An arginine on a helix of the target, an FRG domain protein, meets the starting binder in several ways at once: it forms a salt bridge, hydrogen-bonds to the binder's backbone and offers a surface for packing. The binder is an 87-residue minibinder that reaches the site with its N-terminal loop and its first and third helices. Nothing here is measured in a laboratory; every structure and every outcome is computed.

The target sequence is: MRYQDPSTRSAGLPADAAVREPASASPNPIRVSSWAEIQDVLFADSWVPEIGRYRSRYAFRGLSDANYPLETTLMRLGGGYAQLERHLLRNFRKYAHRRVVERDSVWHWLSVAQHYGLPTRLLDWTYSPFAALHFATSNIDKFDRDGAIWGVNYIAAHRMAPELLRSRLEYEGANVFTVEMLSESVKTLAELDQLRDEPFTLFFEPPSIDDRIVNQFAFFSMSSDPTLAIDRWLADYPDIWMRIVIPAELKWEIRDKLDQSNVTERVFFPGLEGLTAWLTRHYSPRG

The starting binder sequence is: SPNFDDISQEGEKVYFKLLMAVLGGESEEKIVEVARELADLAKTPNDKPEVIIGLRVTIQLLRIMDDELSRRLVKILEKIIEEVKKS

The predicted pose of the binder on its target:
Amino acid sequence: MRYQDPSTRSAGLPADAAVREPASASPNPIRVSSWAEIQDVLFADSWVPEIGRYRSRYAFRGLSDANYPLETTLMRLGGGYAQLERHLLRNFRKYAHRRVVERDSVWHWLSVAQHYGLPTRLLDWTYSPFAALHFATSNIDKFDRDGAIWGVNYIAAHRMAPELLRSRLEYEGANVFTVEMLSESVKTLAELDQLRDEPFTLFFEPPSIDDRIVNQFAFFSMSSDPTLAIDRWLADYPDIWMRIVIPAELKWEIRDKLDQSNVTERVFFPGLEGLTAWLTRHYSPRG
Amino acid sequence: SPNFDDISQEGEKVYFKLLMAVLGGESEEKIVEVARELADLAKTPNDKPEVIIGLRVTIQLLRIMDDELSRRLVKILEKIIEEVKKS
Repeated sequence: MRYQDPSTRSAGLPADAAVREPASASPNPIRVSSWAEIQDVLFADSWVPEIGRYRSRYAFRGLSDANYPLETTLMRLGGGYAQLERHLLRNFRKYAHRRVVERDSVWHWLSVAQHYGLPTRLLDWTYSPFAALHFATSNIDKFDRDGAIWGVNYIAAHRMAPELLRSRLEYEGANVFTVEMLSESVKTLAELDQLRDEPFTLFFEPPSIDDRIVNQFAFFSMSSDPTLAIDRWLADYPDIWMRIVIPAELKWEIRDKLDQSNVTERVFFPGLEGLTAWLTRHYSPRG
Repeated sequence: SPNFDDISQEGEKVYFKLLMAVLGGESEEKIVEVARELADLAKTPNDKPEVIIGLRVTIQLLRIMDDELSRRLVKILEKIIEEVKKS
């Protein structure tokens, strides 16, 4: 059986279907009370009866503080800096040109810029709910506050994208974009921004830049409006996302169980960096 | 990508100043001055992670640029990180 995506309806979400009260539905936010419940919620919408398999349609992002918005670095610099994106990318490409780098598109350079921490309209996500849980519980200085995991049905988000982009996914038989698909469909950020007046959000896989992206199962979101936070965009589409609140009092249990399961900095940051970060955090006293 | 979620507004502003100094081709002296300004924001143990991540990202950018100035700056910024860790 194919995944039955409640957001497949064109013009947006079926308001009448969303108004019906399923006996077992949990509205956002979903505040979990135990380790078992976290796992149940993270995997609840991934069972596909027709094939007898779990297949997730979600992009996950873990936050150390539940009050954090889904803002890109470019947005955090402020409204006056939105127009600097082209300038920053041009300067980054200038300096990167001195290295032997395969470059064939702005999407490649945007991915590289995001990976190295330059301000862009991209936001990092993971296919792995446990990677997201790690990131929500990796900063012990924030263990005195609630954390969160956002899950966004990227397949549903793509169904609301402009026809040009939807048609490309359909032609490829894909649910997520690649740098290659984007470069062949849209040549520039200005061209992307002009596809439609109403904002839309894409998810795409970066090129394999280094082991961190691979080990984190990482991919990016991109808004066609670099000034619009994705959580603000999602507010208009309540059926395509979940926001899981992780109570502060659960964080140490979660962290310890993730550590026992080898879901740690050692996996997500290969080499001495990951080992050092893990040793520092793992052996820190609880206080 | 580096995680900037936990960075304060003040730390973010100085980090951006450092990034623009590097991308703008400012002198070694100016870039080091801004890097020290960022490091000086680490007043308490809770301030250290945000300062260190900003300096580390800057180092990664400098390694990509890989010219003579950038290689010197990498060494200088690595020393500044160690000073922040020990303070």

Each variant is built on the best design so far, the incumbent, and compared with it.

What happens when we change the binder's leucine 19 to methionine?

Prediction: Binding is essentially unchanged in the model, and the starting design remains the incumbent. Leu19, in the first helix, rests against the target's Leu118 and Pro119. Methionine shifts to Gly117 and Leu118, while the binder's Val57 loses its contact with Gly117. One nonpolar side chain seems to cover this target loop about as well as the other.

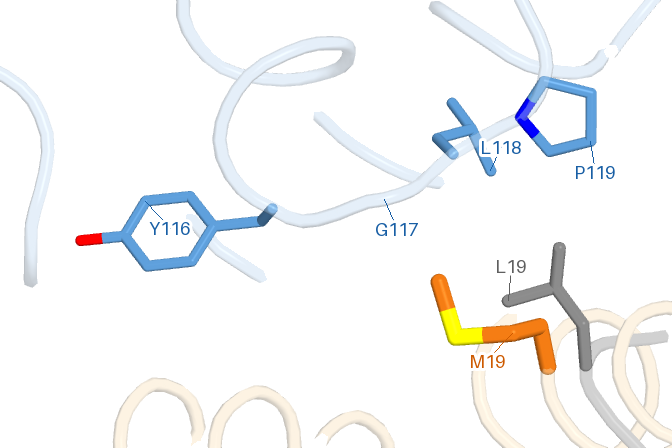
Leucine 19 to methionine, with the old side chain in gray, the new one in orange, and target residues Tyr116, Gly117, Leu118 and Pro119 in blue. The close-ups each come from a single predicted structure, whose polar contacts are dashed; the text counts only contacts that most of the models share.

What about proline 49 to arginine, in the binder's third helix?

Prediction: Computed affinity rises, and this variant becomes the incumbent. The proline only grazes the target's Asp141, and the arginine only grazes Asn139. Elsewhere, the binder's Phe16 gains contact with target Leu84. The local contacts do little to explain the gain. Proline lacks a backbone amide hydrogen, so replacing it may steady the helix, but that is an inference.

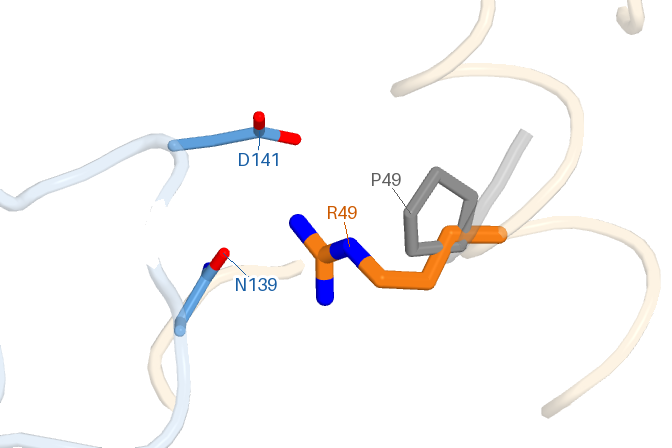
Proline 49 to arginine, beside the target's Asn139 and Asp141.

How does the binder respond to glutamate 12 to leucine, in its first helix?

Prediction: The mutation is predicted to boost binding greatly, and it is carried forward. Glu12 lies against the target's Arg76 and Leu77 and forms a salt bridge with that arginine. Leucine gives up the bridge, keeps both neighbours and adds Thr73. An exposed salt bridge often earns little, because both charges must shed water to form it. This patch, including the hydrocarbon stem of Arg76, probably gains more from a nonpolar cover.

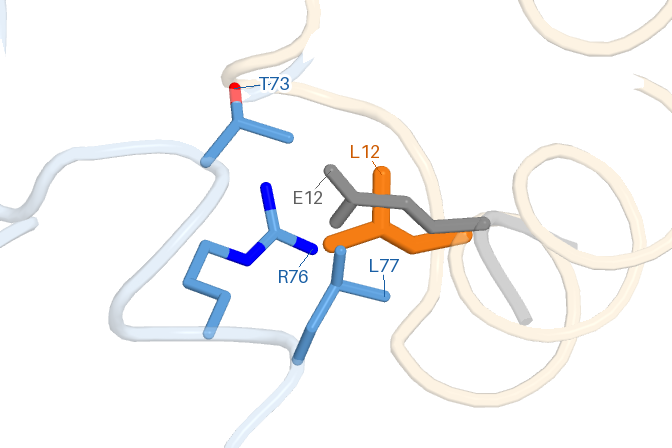
Glutamate 12 to leucine, with target residues Thr73, Arg76 and Leu77.

Suppose the binder takes three mutations together: methionine 20 to alanine, arginine 49 to lysine and isoleucine 64 to glutamate. Which way does it go?

Prediction: Modelled affinity is lower, so the incumbent stays. In the first helix, Ala20 loses methionine's faint contact with the target's His87 and Asn91. In the third, Lys49 trades packing against Asn139 for a salt bridge with Asp141. Glu64 stays against target Tyr116, as isoleucine does, and adds a hydrogen bond to it, plus a salt bridge and a backbone hydrogen bond to Arg99. Placing a charge beside this largely nonpolar surface may cost more than the new bonds repay, but no single mutation can be blamed.

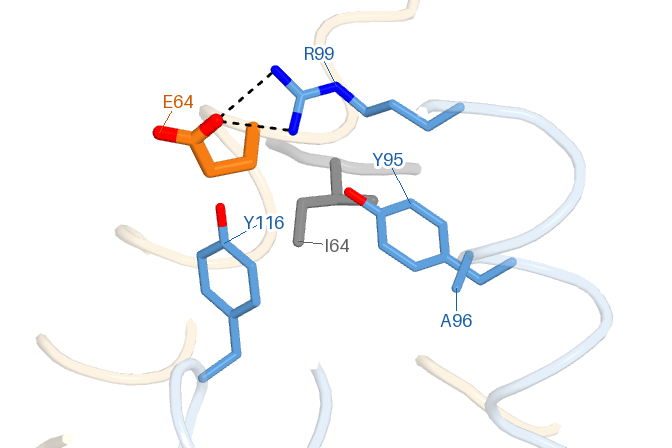
Isoleucine 64 to glutamate, among the target's Tyr95, Ala96, Arg99 and Tyr116.

What does isoleucine 7 to phenylalanine do in the binder's N-terminal loop?

Prediction: Expected affinity holds about level, and Ile7 stays. Either residue hydrogen-bonds to the target's Arg76 through its backbone, an interaction that an aromatic ring would not be expected to alter.

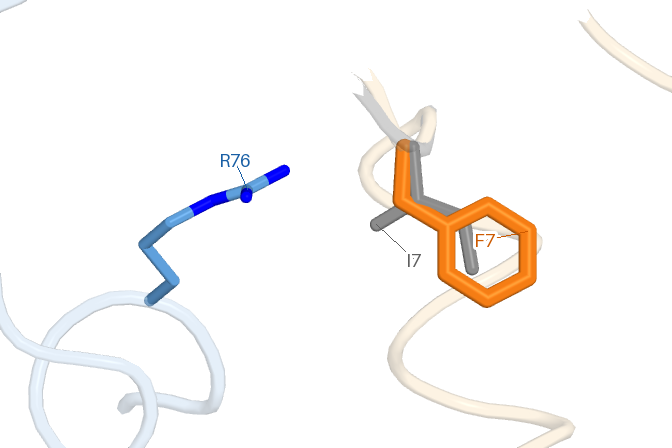
Isoleucine 7 to phenylalanine, next to target Arg76.

And valine 57 to alanine, in the binder's third helix?

Prediction: This variant is more likely to bind, by the model, and takes over as the incumbent. Valine brushes the target's Tyr116 and Gly117, whereas alanine brushes only Tyr116. No new contact accounts for the result. Alanine favors a helix more than the beta-branched valine does, which may contribute.

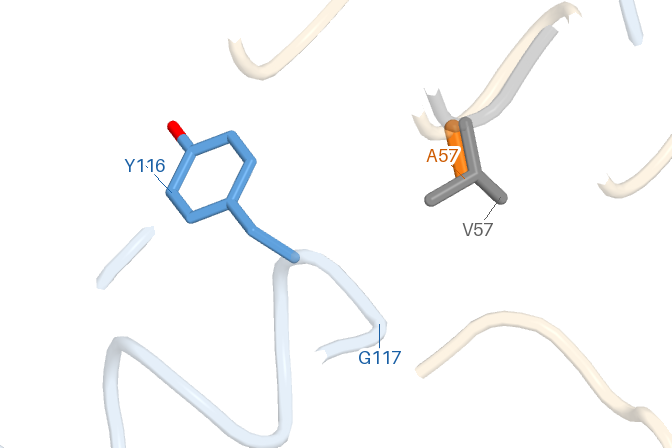
Valine 57 to alanine, near the target's Tyr116 and Gly117.

What follows from combining aspartate 5 to proline, isoleucine 7 to valine and phenylalanine 16 to aspartate in the binder?

Prediction: Computed affinity falls sharply, and none of these mutations is kept. Pro5 still touches the target's Tyr68 but cannot make aspartate's salt bridge with Arg61. Val7 preserves the backbone bond to Arg76. In the first helix, Phe16 lies among the target's Leu77, Tyr81, Leu88 and Pro119, of which aspartate reaches only Leu77.

The binder's N-terminus also rearranges: Ser1 loses its hold on target Gln114 and its backbone bond to Asp124, while binder Asn3 picks up hydrogen bonds. The lost bridge, the disturbed loop and a charge in a nonpolar patch are all plausible causes, and this variant cannot separate them.

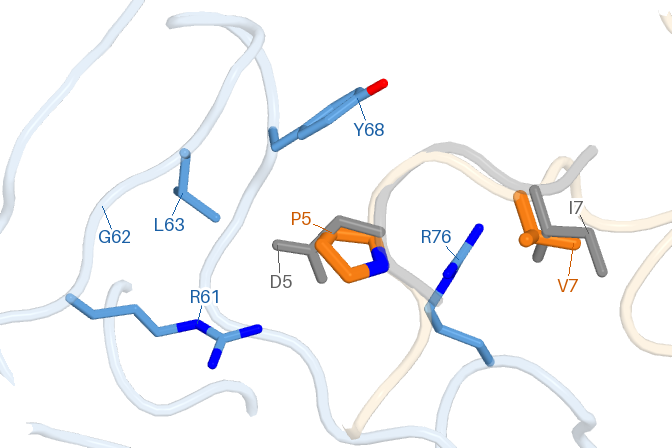
Aspartate 5 to proline and isoleucine 7 to valine, with target residues including Arg61, Tyr68 and Arg76.

How does the binder fare with isoleucine 7 to methionine?

Prediction: There is no appreciable change in modelled binding, and the incumbent stands. The backbone bond to target Arg76 persists, as it does with phenylalanine and valine. This loop position appears to contribute mainly through its main chain.

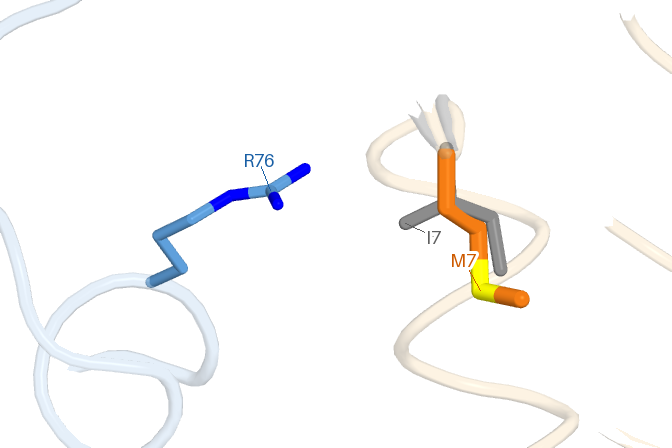
Isoleucine 7 to methionine, alongside the target's Arg76.

Now take phenylalanine 16 to alanine in the binder's first helix, with glutamate 50 to methionine and leucine 61 to isoleucine in its third. What would you expect?

Prediction: Binding is improved in the model, and all three mutations enter the incumbent. Of phenylalanine's target partners, Ala16 retains only Leu77. Met50, like the glutamate, hardly reaches Asn139. Ile61 lies against Leu118 where leucine meets Phe92, and the binder's Met20 moves from target Leu88 to Leu84.

The helices may be settling differently against the target, though the credit cannot be assigned to one mutation. Evidently the ring at position 16 is dispensable in this combination, so its absence alone need not explain the earlier result with aspartate.

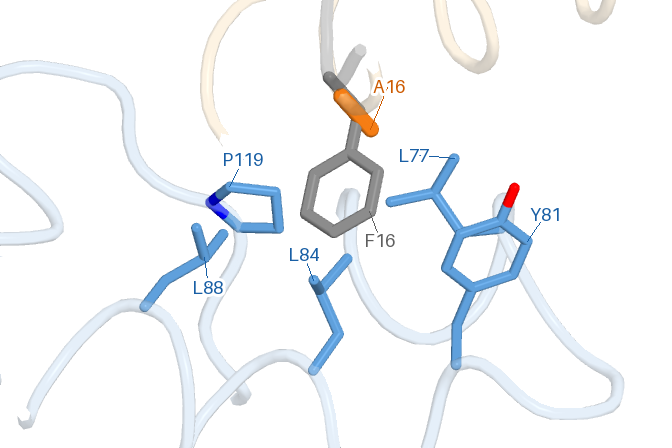
Phenylalanine 16 to alanine, with the target's Leu77, Tyr81, Leu84, Leu88 and Pro119.

Where do serine 1 to histidine, glutamine 60 to aspartate and aspartate 66 to alanine leave the binder?

Prediction: It is about as likely to bind as before, by the model, and the mutations are set aside. His1 keeps a hydrogen bond to the target's Asp124 and leans on it and His115, but lacks serine's contacts with Gln114 and its backbone bond to Asp124. Asp60, in the third helix, touches target Tyr116 just as glutamine does, and Ala66, in a loop, drops a marginal contact with Arg99. New contacts from the binder's Phe4 and Met65 may help offset the losses.

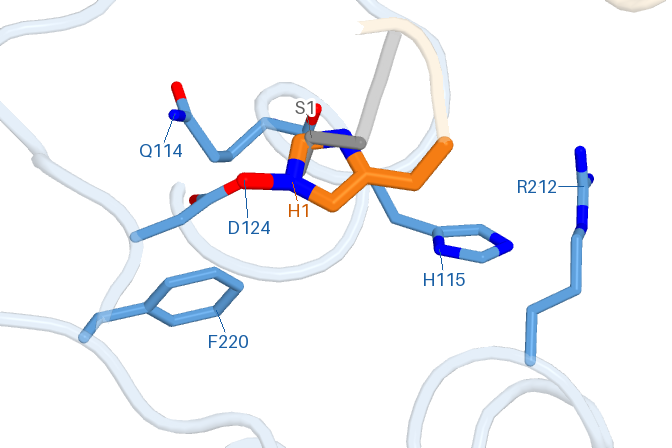
Serine 1 to histidine, with target residues including Gln114, His115 and Asp124.

What comes of isoleucine 64 to leucine, in the binder's third helix?

Prediction: Computed affinity scarcely moves, so Ile64 remains. Both isomers sit against the target's Phe92, Ala96 and Tyr116. Leucine also reaches Arg99, and the binder's Ile61 gains contact with Tyr116, without evident benefit. This surface seems to accept either branching pattern.

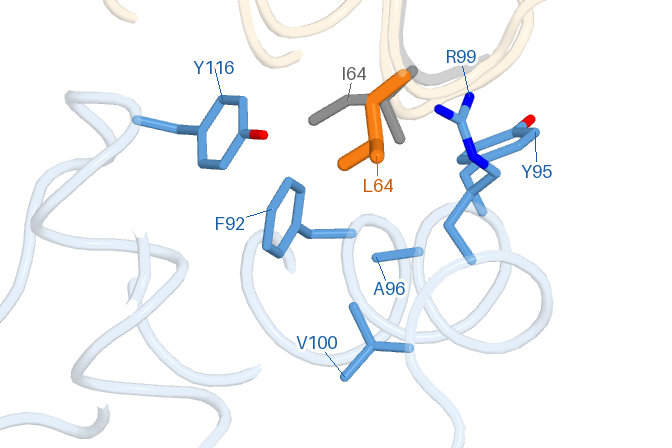
Isoleucine 64 to leucine, amid target residues including Phe92, Ala96, Arg99 and Tyr116.

What is the effect of aspartate 6 to tyrosine, in the binder's N-terminal loop?

Prediction: The mutation is predicted to diminish binding severely, and it is dropped. Asp6 hydrogen-bonds to the target's Ser64, Tyr68 and Asn139 and lies against Lys142. Tyrosine manages only a slight touch on Asn139. The binder's Asp5 also loses its salt bridge with Arg61, and its Asn46 loses bonds to Asn139 and Asp141. A bulky ring probably cannot fit where a compact carboxylate gathers these polar groups.

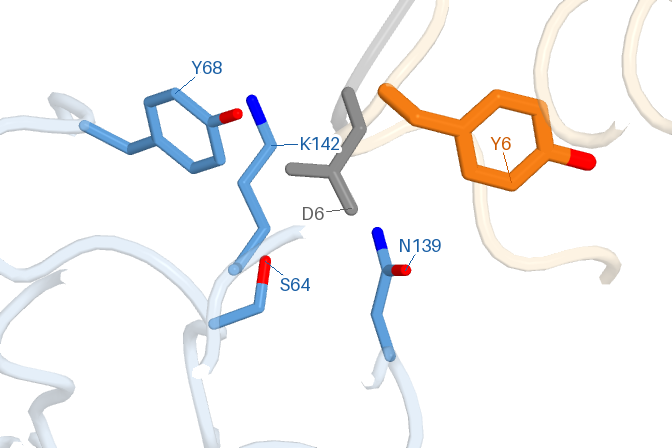
Aspartate 6 to tyrosine, with the target's Ser64, Tyr68, Asn139 and Lys142.

How about leucine 12 to isoleucine, in the binder's first helix?

Prediction: Modelled binding is much the same, and the incumbent keeps Leu12. Isoleucine covers the same target residues, Thr73, Arg76 and Leu77, although the binder's Phe4 slips off Thr73. Taken with the glutamate comparison, this suggests that nonpolar character matters more here than exact shape.

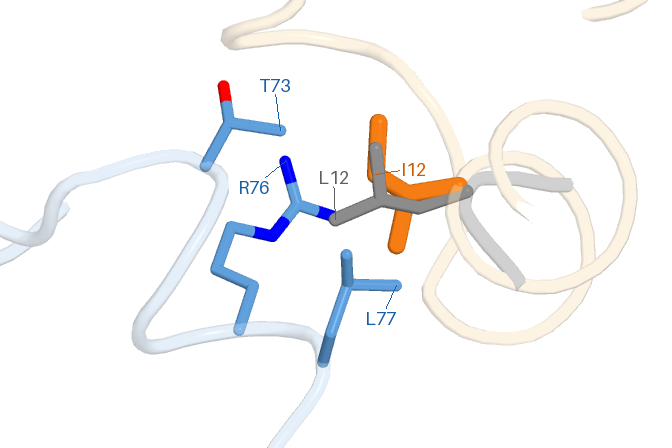
Leucine 12 to isoleucine, against target Thr73, Arg76 and Leu77.

What if we change the binder's aspartate 6 to alanine?

Prediction: Binding is reduced in the model, and Asp6 is retained. Alanine only skims the target's Tyr68, Asn139 and Lys142 and makes none of aspartate's hydrogen bonds. The binder's Asn46 and Arg49 also lose contacts with Asn139. Since small and large replacements both fare worse, the carboxylate's bonds probably matter in themselves, with tyrosine's bulk adding a further penalty.

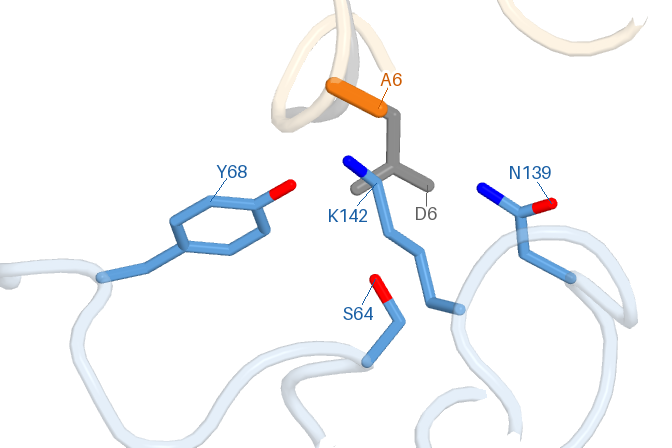
Aspartate 6 to alanine, beside target residues Ser64, Tyr68, Asn139 and Lys142.

The incumbent is now the best design of the series, with much higher predicted affinity than the start and a confidently modelled interface. It carries glutamate 12 to leucine, phenylalanine 16 to alanine, proline 49 to arginine, glutamate 50 to methionine, valine 57 to alanine and leucine 61 to isoleucine.

Its sequence is: SPNFDDISQEGLKVYAKLLMAVLGGESEEKIVEVARELADLAKTPNDKRMVIIGLRATIQILRIMDDELSRRLVKILEKIIEEVKKS

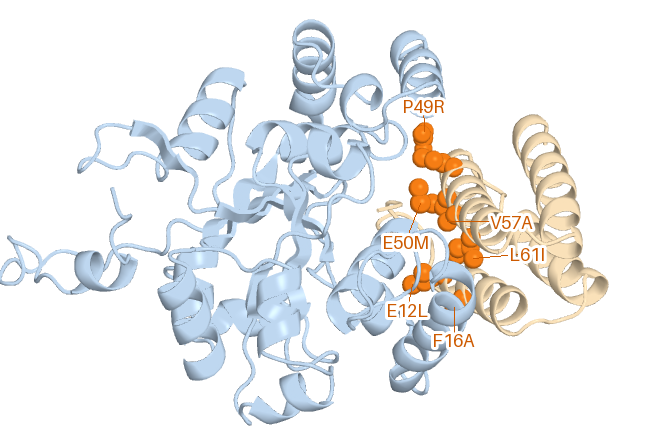
The whole final complex, with the target in pale blue, the binder in pale orange and the side chains that differ from the start as orange spheres.

So what does this target want from a binder? In the N-terminal loop, the predictions favor precise polar contacts, most clearly an aspartate at position 6 facing the target's Ser64, Tyr68 and Asn139. Binder Asp5 pairs with target Arg61, and binder Ser1 with Gln114 and Asp124, though neither is tested alone. Position 7 holds Arg76 through its backbone and accepts several nonpolar side chains.

Along the helices, the predictions favor leucine or isoleucine at position 12, over the target's Thr73, Arg76 and Leu77, as well as alanine over valine at 57 and arginine over proline at 49. In the final model, Arg49 bonds to target Asn139 and Asp141. The binder's Leu19, Leu23, Ile61, Ile64 and Met65 form a nonpolar face against the region around target Phe92, Tyr95, Tyr116 and Leu118, and position 16 can be small in this setting. The predictions argue against replacing Asp6 or putting glutamate at 12 and, less certainly because those mutations come in groups, against proline at 5 or an acidic side chain at 16 or 64.